# Changing a minibinder against a bacterial monooxygenase

The binder covers a largely nonpolar surface on a bacterial monooxygenase. Strands supply methionine, phenylalanine and proline side chains, while the surrounding loops and the edge of a helix add further side chains and exposed backbone. The binder, a 94-residue miniprotein, meets this surface with its third and fourth helices and the loop between them.

Target sequence: MAIFCAMFPILPGKTDRVKEIGAGLAGEQAAAFNESQKQLKVPVESWHLQQTPMGDFLLVYLECDDVGQMFGSFAQAQGPSDRFLKDGVKECTGVDLNQPMPGLPSFPILDYRAQ

Starting binder sequence: NEERERRFERVSRILEGLSAEQLREIIRSAREIVRRRPSASAEVRFFVAEFASYPEYMTAEGARNAIEILFKAIMSAGDEELADALERRIAEAQ

The predicted pose of the binder on its target:
């Protein structure tokens, strides 16, 4: 089990929109999102808003088998929730998840799980 | 404050004229510039480390925004030498 954990600066004026995207994934897109997450083998994904004097940030935590392979597969995914998520994240943060990525930036230092 | 705002606006206008790849290269260079400065604030080091982790994922708009956040953090910390170094790197891309 691998972990991806990163933060993405939210573009000025887009904080409420990022909240709407998250609500859409839990609402109208929930069934399609569940199917996409099963196909990508992402059993855990959490989005957090971090507000600071330098701006707002979207923090994304997720778990999968292999982070590079997961993002590679997601780049090719074209289901309704995949397009909704990619379009929303690009609109709100300027991160383009259709791009092939050579490596990913984060490593767990501590991964405690209670028994 | 007015001087910081004018400086930021000047930098912002330069960034608007740059390509996505030029902006991504500035982010990569900023990591080196900051790494060489032990006096850089923890906030500045944190932002540059995060932004330099995924420049290939950034659109031009995303990369420009990341550089602007970094420049604001540097100016807020009062690190004039680092602000000058980053601004010089940005100007060199024109």
């Amino acid at each position: 089990m691998a972990i991806f954990c990163a933060m993405f600066p939210i573009l000025p004026g887009k904080t409420d929109r990022v909240k709407e995207i998250g609500a859409g994934l839990a609402g109208e897109q929930a069934a399609a999102f569940n199917e996409s997450q099963k196909q990508l083998k992402v059993p855990v994904e959490s989005w957090h808003l971090q507000q600071t004097p330098m701006g707002d940030f979207l923090l994304v935590y997720l778990e999968c088998d292999d982070v590079g392979q997961m993002f590679g597969s997601f780049a090719q995914a074209q289901g309704p929730s995949d397009r909704f998520l990619k379009d929303g994240v690009k609109e709100c943060t300027g991160v383009d998840l259709n791009q092939p990525m050579p490596g990913l930036p984060s490593f767990p230092i501590l991964d405690y799980r209670a028994q | 404050n007015e001087e910081r705002e004018r400086r930021f606006e000047r930098v912002s206008r330069i960034l608007e004229g740059l390509s996505a790849e030029q902006l991504r290269e500035i982010i990569r260079s900023a990591r080196e510039i900051v790494r060489r400065r032990p006096s850089a604030s923890a906030e500045v080091r944190f932002f540059v480390a995060e932004f330099a982790s995924y420049p290939e994922y950034m659109t031009a708009e995303g990369a420009r925004n990341a550089i602007e956040i970094l420049f604001k953090a540097i100016m807020s910390a009062g690190d004039e030498e680092l602000a000058d170094a980053l601004e010089r790197r940005i100007a060199e891309a024109q």

Every structure and binding effect described here is a computational prediction, not a measurement. Each round changes a binder residue in the working design, meaning the best design so far, and compares the variant with that design.

## Round 1: p.Tyr54His

Binder Tyr54, in the loop, hydrogen-bonds to the backbone of target Met7 and rests against Phe8 and Met101. How does p.Tyr54His affect complex formation?

Prediction: Complex formation is disfavoured. No reliable pose emerges. Histidine keeps a ring but is shorter, so it probably cannot both reach the backbone and cover the nonpolar side chains. Tyrosine stays.

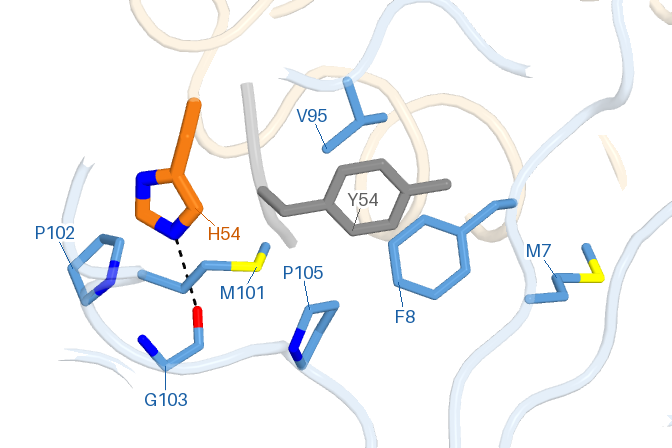
Close-up of p.Tyr54His near target Met7, Phe8 and Met101, with the old side chain gray, the new one orange and target residues blue. Dashes in these pictures mark polar contacts in a single prediction; the description keeps to bonds found in a majority of the models.

## Round 2: p.Glu50Leu

Binder Glu50, in the third helix, lies against target Met7. What happens to binding in the p.Glu50Leu variant?

Prediction: It likely goes down. The model cannot place the binder with confidence. Leucine looks a natural partner for methionine, but the position may need glutamate's reach or its polar tip. The change is dropped.

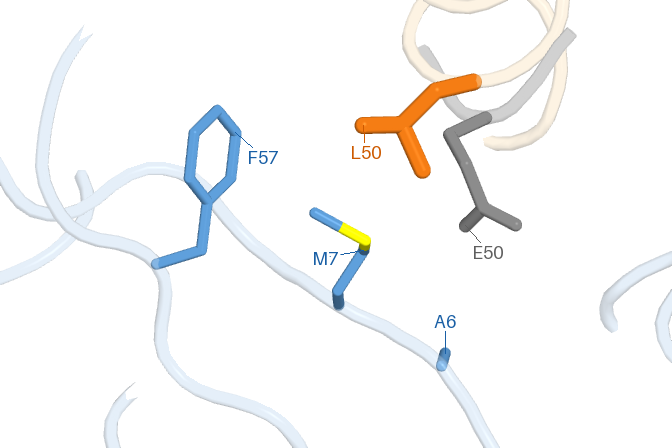
Position 50 in p.Glu50Leu, beside target Ala6, Met7 and Phe57.

## Round 3: p.Ile69Tyr

Binder Ile69, in the fourth helix, contacts target Pro9 and Phe57. Does p.Ile69Tyr strengthen or weaken predicted binding?

Prediction: It weakens it. The arrangement of the complex becomes uncertain. A large ring with a polar hydroxyl may fit poorly in the nonpolar space that isoleucine fills. Isoleucine remains.

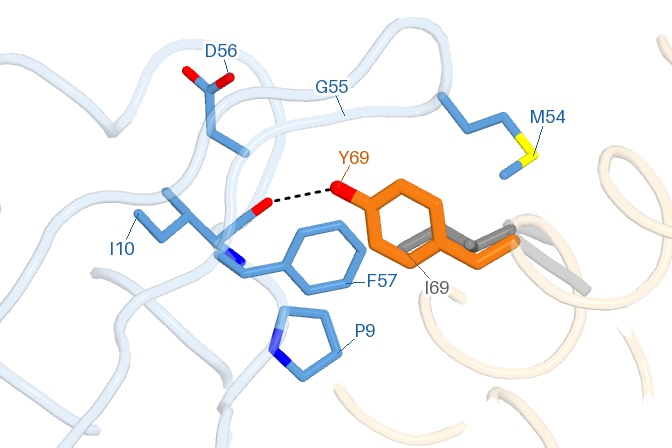
The p.Ile69Tyr change, with target Pro9, Met54 and Phe57.

## Round 4: p.Glu61Trp

Binder Glu61, in the fourth helix, touches target Leu11. How would p.Glu61Trp change the interaction?

Prediction: It would weaken it. No dependable model of the complex results. Tryptophan offers more nonpolar surface, but its bulk may be hard to accommodate beside Leu11. Glutamate is retained.

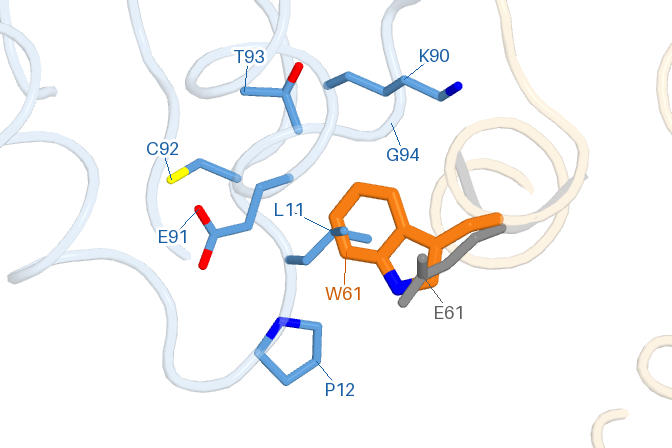
The p.Glu61Trp variant laid onto the working design's pose, near target Leu11, Pro12 and Thr93.

## Round 5: p.Asn65His

Binder Asn65, a helical turn further on, also touches target Leu11. What effect do you expect p.Asn65His to have on complex formation?

Prediction: Complex formation is essentially unaffected. Histidine keeps the Leu11 contact, reaches target Pro12 and hydrogen-bonds to the backbone of Ile10. Extra contacts do not guarantee a gain, and these do not explain the unchanged result. The working design keeps asparagine.

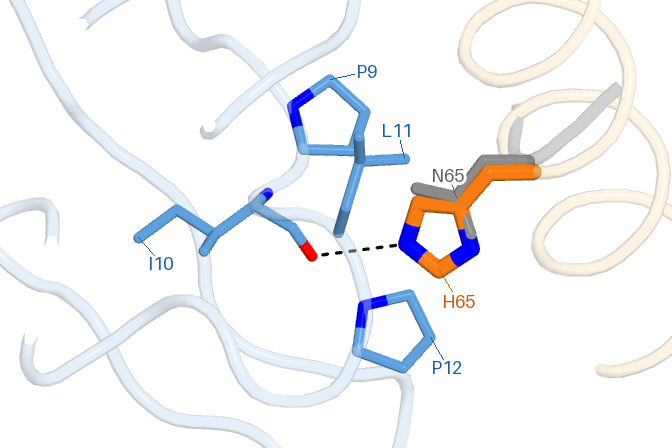
Close-up of p.Asn65His alongside target Ile10, Leu11 and Pro12.

## Round 6: p.Lys72Arg

Binder Lys72, in the fourth helix, only grazes target Met54. What happens to binding with p.Lys72Arg?

Prediction: It likely stays put. Arginine is just as marginal a neighbour of Met54, and elsewhere binder Tyr57 loses contact with target Val95. Exchanging long, positive side chains at the rim probably matters little. Lysine stays.

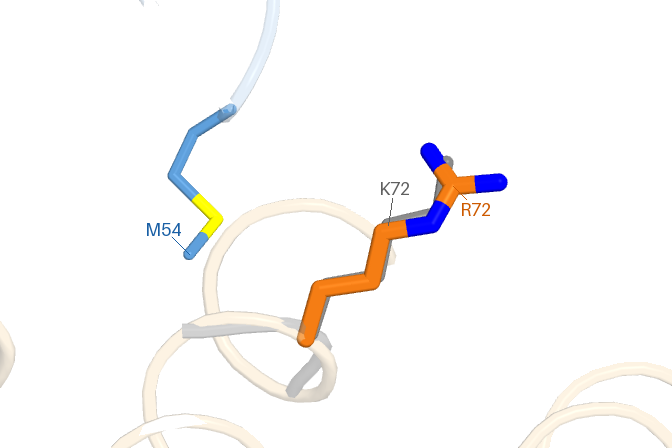
The p.Lys72Arg change next to target Met54.

## Round 7: p.Thr59Ser

Binder Thr59, in the loop, sits against target Lys90 and Gly94, and both its backbone and its side chain hydrogen-bond to the Gly94 backbone. Is p.Thr59Ser expected to strengthen or weaken binding?

Prediction: It weakens it. The binder has no well-defined placement. Serine retains the hydroxyl but lacks threonine's methyl group, which may provide packing and hold the hydroxyl in position. The change is set aside.

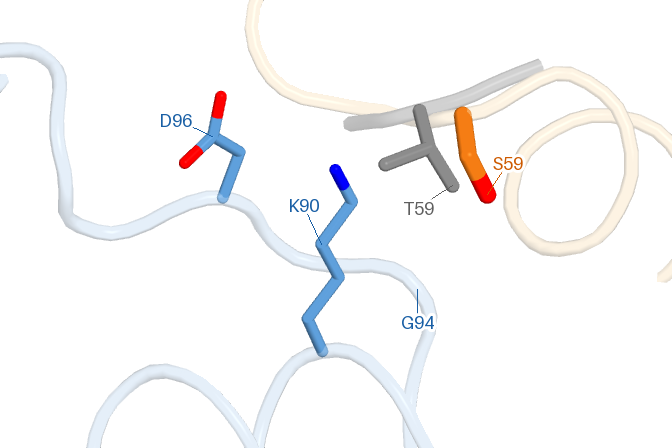
Position 59 in p.Thr59Ser, with target Lys90, Gly94 and Asp96.

## Round 8: p.Glu50Lys

Binder Glu50 still rests on target Met7. How would reversing its charge with p.Glu50Lys change the interaction?

Prediction: It would weaken it. The modelled pose is unreliable. Lysine is long and flexible, so together with the leucine result this suggests that a hydrocarbon stem is not enough and the acidic tip matters. Glutamate remains.

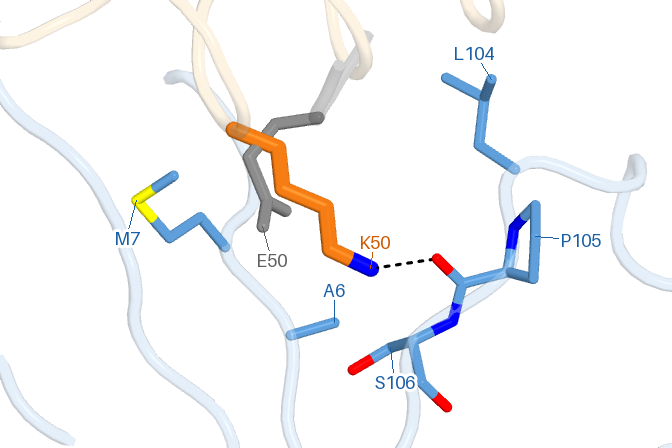
Close-up of p.Glu50Lys near target Ala6, Met7 and Pro105.

## Round 9: p.Ile69Val

Binder Ile69 lies against target Pro9 and Phe57. What does removing a carbon with p.Ile69Val do to complex formation?

Prediction: Complex formation is disfavoured. The model settles on no trustworthy arrangement. Valine may leave a gap where tyrosine may crowd, which points to a narrow size preference. Isoleucine is kept.

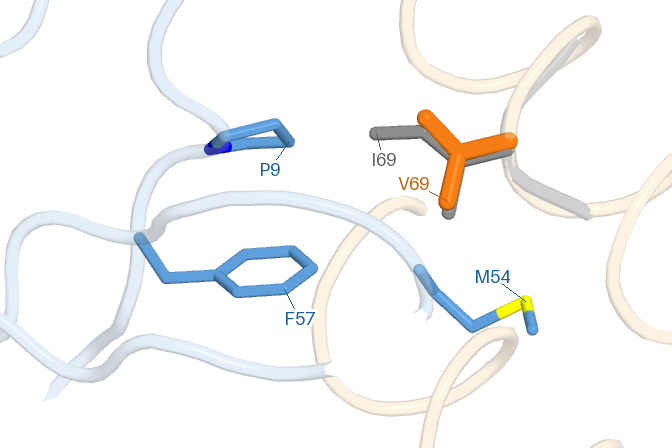
The p.Ile69Val variant overlaid on the working design's pose, beside target Pro9, Met54 and Phe57.

## Round 10: p.Tyr57Phe

Binder Tyr57, in the loop, contacts target Val95, Met101 and Leu104, and its backbone hydrogen-bonds to that of Asp96. What happens to binding in the p.Tyr57Phe variant?

Prediction: It likely stays about the same. Phenylalanine keeps the backbone bond and the Val95 and Met101 contacts, and trades Leu104 for Gln99, Pro100 and Pro102. The tyrosine hydroxyl appears to contribute little. The change is not adopted.

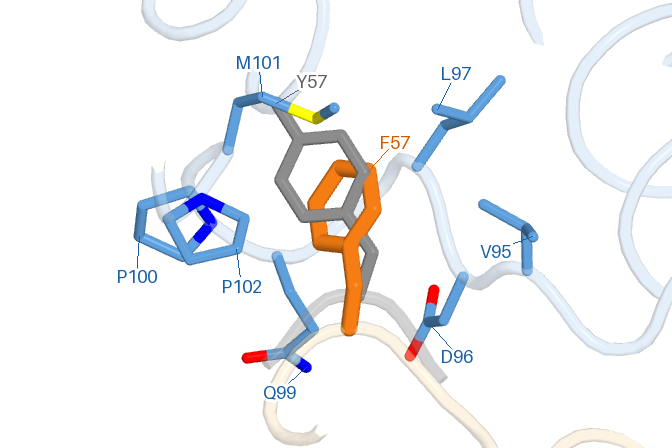
The p.Tyr57Phe change among target Val95, Asp96 and Gln99 to Pro102.

## Round 11: p.Glu50Asp

Binder Glu50 touches target Met7, and p.Glu50Asp shortens it while preserving its charge. Does this strengthen or weaken predicted binding?

Prediction: It weakens it. The binder's position is again in doubt. With leucine, lysine and aspartate all faring worse, the site seems to need an acidic group at glutamate's particular reach. Glutamate stays.

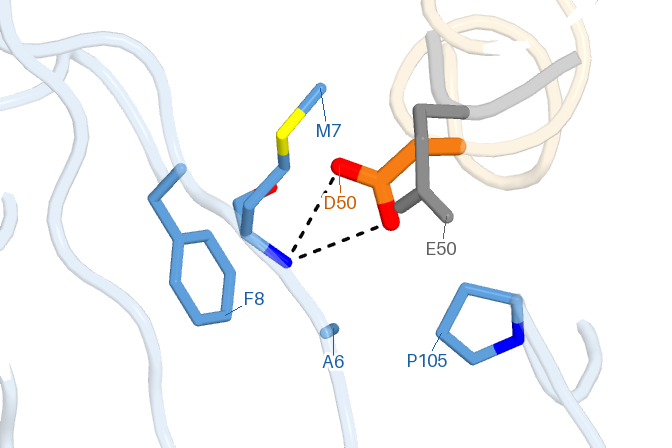
Position 50 in p.Glu50Asp, near target Ala6, Met7 and Phe8.

## Round 12: p.Tyr57Asn

Binder Tyr57 leans on target Val95, Met101 and Leu104 and pairs its backbone with that of Asp96. How would p.Tyr57Asn change the interaction?

Prediction: It would strengthen it greatly. Asparagine gives up Val95 and Leu104 but keeps Met101 and the backbone pairing, and its side chain hydrogen-bonds to the backbones of Asp96 and Gln99. Binder Tyr54 also gains contact with target Pro102. A short amide can probably satisfy this loop's exposed backbone in a way that neither aromatic ring can. This variant becomes the working design.

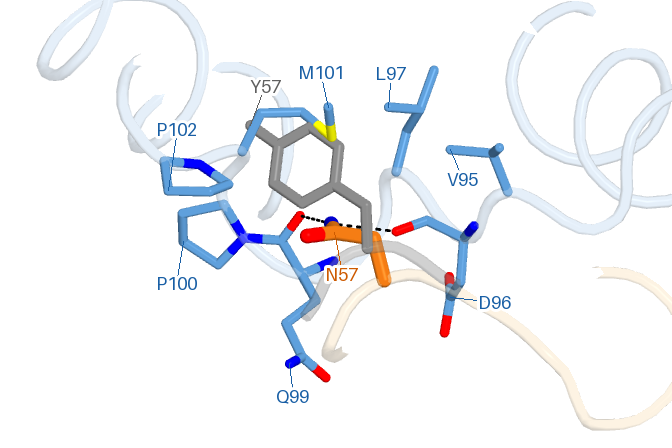
Close-up of p.Tyr57Asn with target Asp96, Gln99 and Met101.

## Round 13: p.Ser53Gly

In the new working design, binder Ser53, at the end of the third helix, contacts target Leu104 and Pro105. How does p.Ser53Gly affect complex formation?

Prediction: Complex formation is disfavoured. Glycine loses Pro105 and merely brushes Pro102 and Leu104. Removing the side chain likely costs packing and may also loosen the helix. Serine remains.

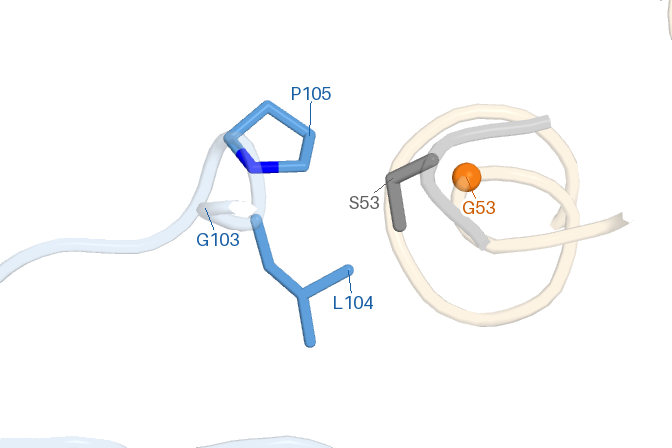
The p.Ser53Gly change beside target Gly103, Leu104 and Pro105.

## Round 14: p.Gly62Asn

Binder Gly62, in the fourth helix, makes only glancing contact with target Leu11, Thr93 and Gly94. What happens to binding with p.Gly62Asn?

Prediction: It likely goes down sharply. No convincing pose is found. The helix probably passes so close to the target here that asparagine has no room, so a faint contact need not mean spare space. Glycine is retained.

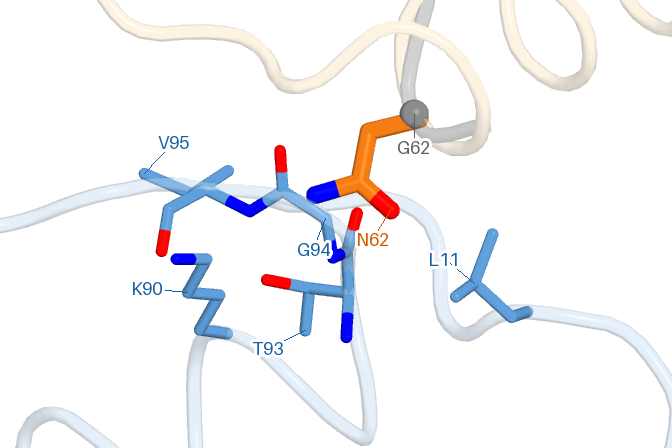
The p.Gly62Asn variant laid onto the working design's pose, near target Leu11, Thr93 and Gly94.

## Round 15: p.Met58Phe

Binder Met58, in the loop, just skims target Gly94. Is p.Met58Phe expected to strengthen or weaken binding?

Prediction: It strengthens it. Phenylalanine settles against target Pro9 and Val95. Its rigid ring likely fills nonpolar space between the strand and the loop that methionine leaves unused. The change joins Asn57 in the working design.

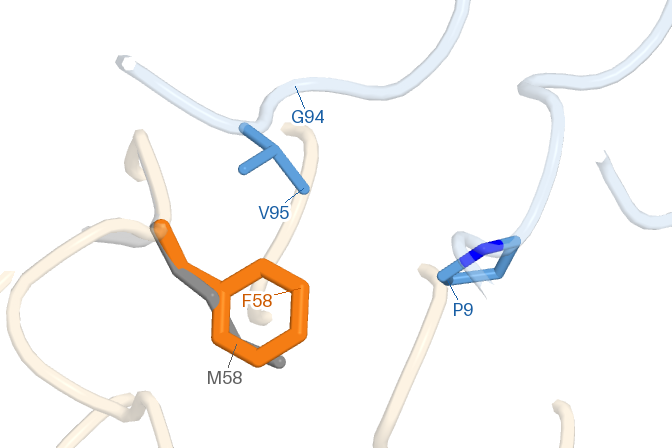
Close-up of p.Met58Phe with target Pro9, Gly94 and Val95.

## Round 16: p.Tyr54Ser

Binder Tyr54 now contacts target Phe8, Met101 and Pro102, and still hydrogen-bonds to the Met7 backbone. How would p.Tyr54Ser change the interaction?

Prediction: It would weaken it substantially. Serine retains only Pro102, and binder Phe58 loses its contact with target Pro9. A hydroxyl on so short a side chain apparently cannot reach Met7, and the ring's packing is gone. Tyrosine stays.

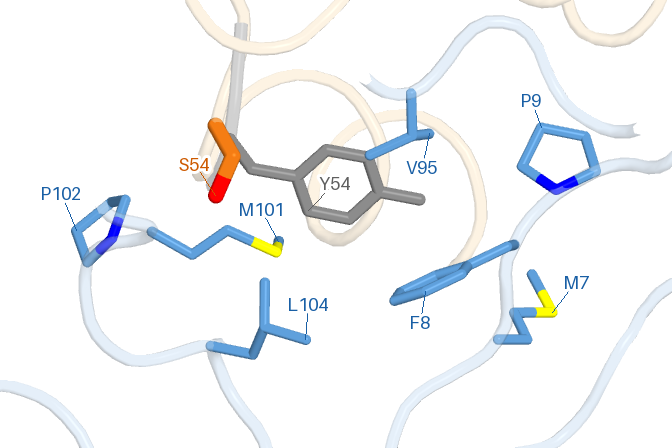
Position 54 in p.Tyr54Ser, among target Met7, Phe8, Met101 and Pro102.

## Round 17: p.Tyr54Gln

Binder Tyr54 links target Met7 and Phe8 on the strand with Met101 and Pro102 on the loop. What does p.Tyr54Gln do to complex formation?

Prediction: Complex formation is strongly disfavoured. Glutamine touches Met101 and Pro102 but loses Phe8 and the bond to Met7. Elsewhere, binder Glu50 loses a hydrogen bond it makes to the Met7 backbone in the working design, binder Asn57 leaves Met101, and binder Phe58 leaves Pro9. Histidine, serine and glutamine all seem to lack the combined ring and reach of tyrosine, which is kept.

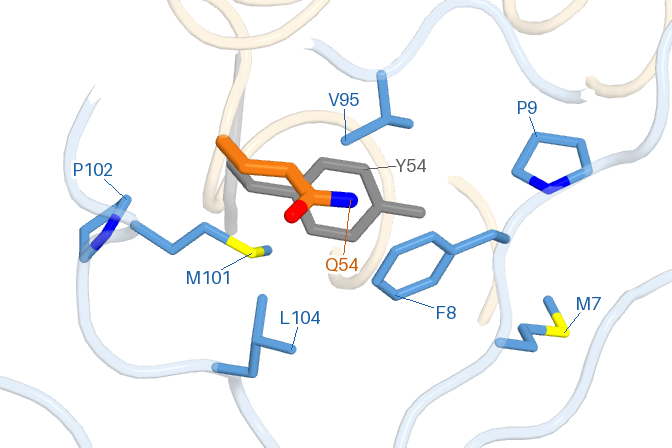
The p.Tyr54Gln change, with target Met7, Phe8, Pro9 and Met101.

## Round 18: p.Asn57Lys

Binder Asn57 hydrogen-bonds to the backbones of target Asp96 and Gln99 and lies against Gln99 and Met101. What happens to binding in the p.Asn57Lys variant?

Prediction: It likely falls steeply. The complex cannot be modelled with confidence. Despite the nearby acidic Asp96, a long, charged lysine probably cannot reproduce the close backbone bonds of a compact amide. Asparagine remains.

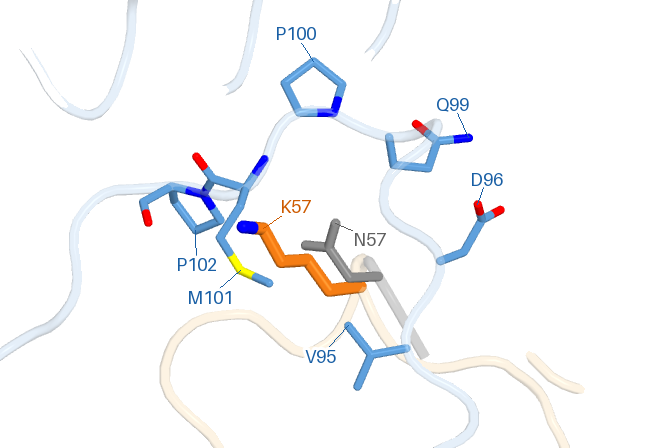
The p.Asn57Lys variant overlaid on the working design's pose, near target Asp96, Gln99 and Met101.

## The design with p.Tyr57Asn and p.Met58Phe

The best design overall carries p.Tyr57Asn and p.Met58Phe. It is predicted to bind far better than the starting design, and its interface is modelled with confidence.

Final binder sequence: NEERERRFERVSRILEGLSAEQLREIIRSAREIVRRRPSASAEVRFFVAEFASYPENFTAEGARNAIEILFKAIMSAGDEELADALERRIAEAQ

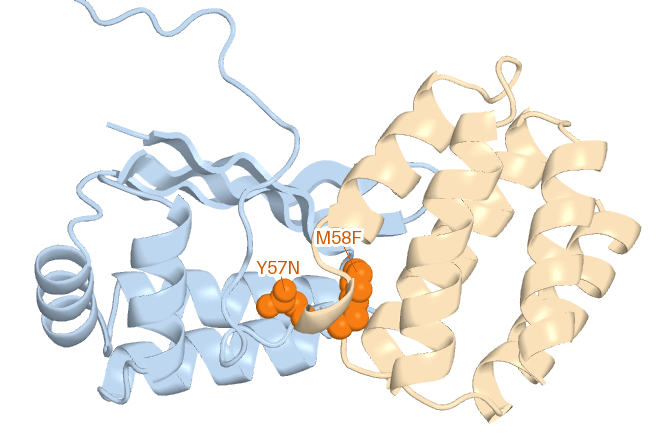
The whole final complex, with the target pale blue, the binder pale orange and the changed side chains, Asn57 and Phe58, as orange spheres.

## What this target wants from a binder

The predictions favour nonpolar cover over the target's strands, combined with hydrogen bonds to its exposed backbone. Binder Phe46, Phe47 and Phe51, which no round tests, together cover target Met7, Pro9, Met54 and Phe57. Binder position 69 favours the mid-sized isoleucine against target Phe57, and position 58 favours an aromatic ring against target Pro9 and Val95.

The polar contacts appear to depend on reach. The modelled interface favours binder Glu50 and Tyr54 for the target's Met7 backbone, with the tyrosine ring also joining strand to loop. It favours the short amide of binder Asn57 for the backbones of target Asp96 and Gln99, and binder Thr59 for target Gly94. Binder Ser53 supplies a small side chain against target Pro105, while Gly62 seems to allow a close approach.

The predictions argue against shortening binder residues 50, 53, 54, 59 or 69, adding bulk at 61, 62 or 69, removing the acid at 50, or placing lysine at 57. Histidine at 65 and arginine at 72 are tolerated but bring no predicted gain.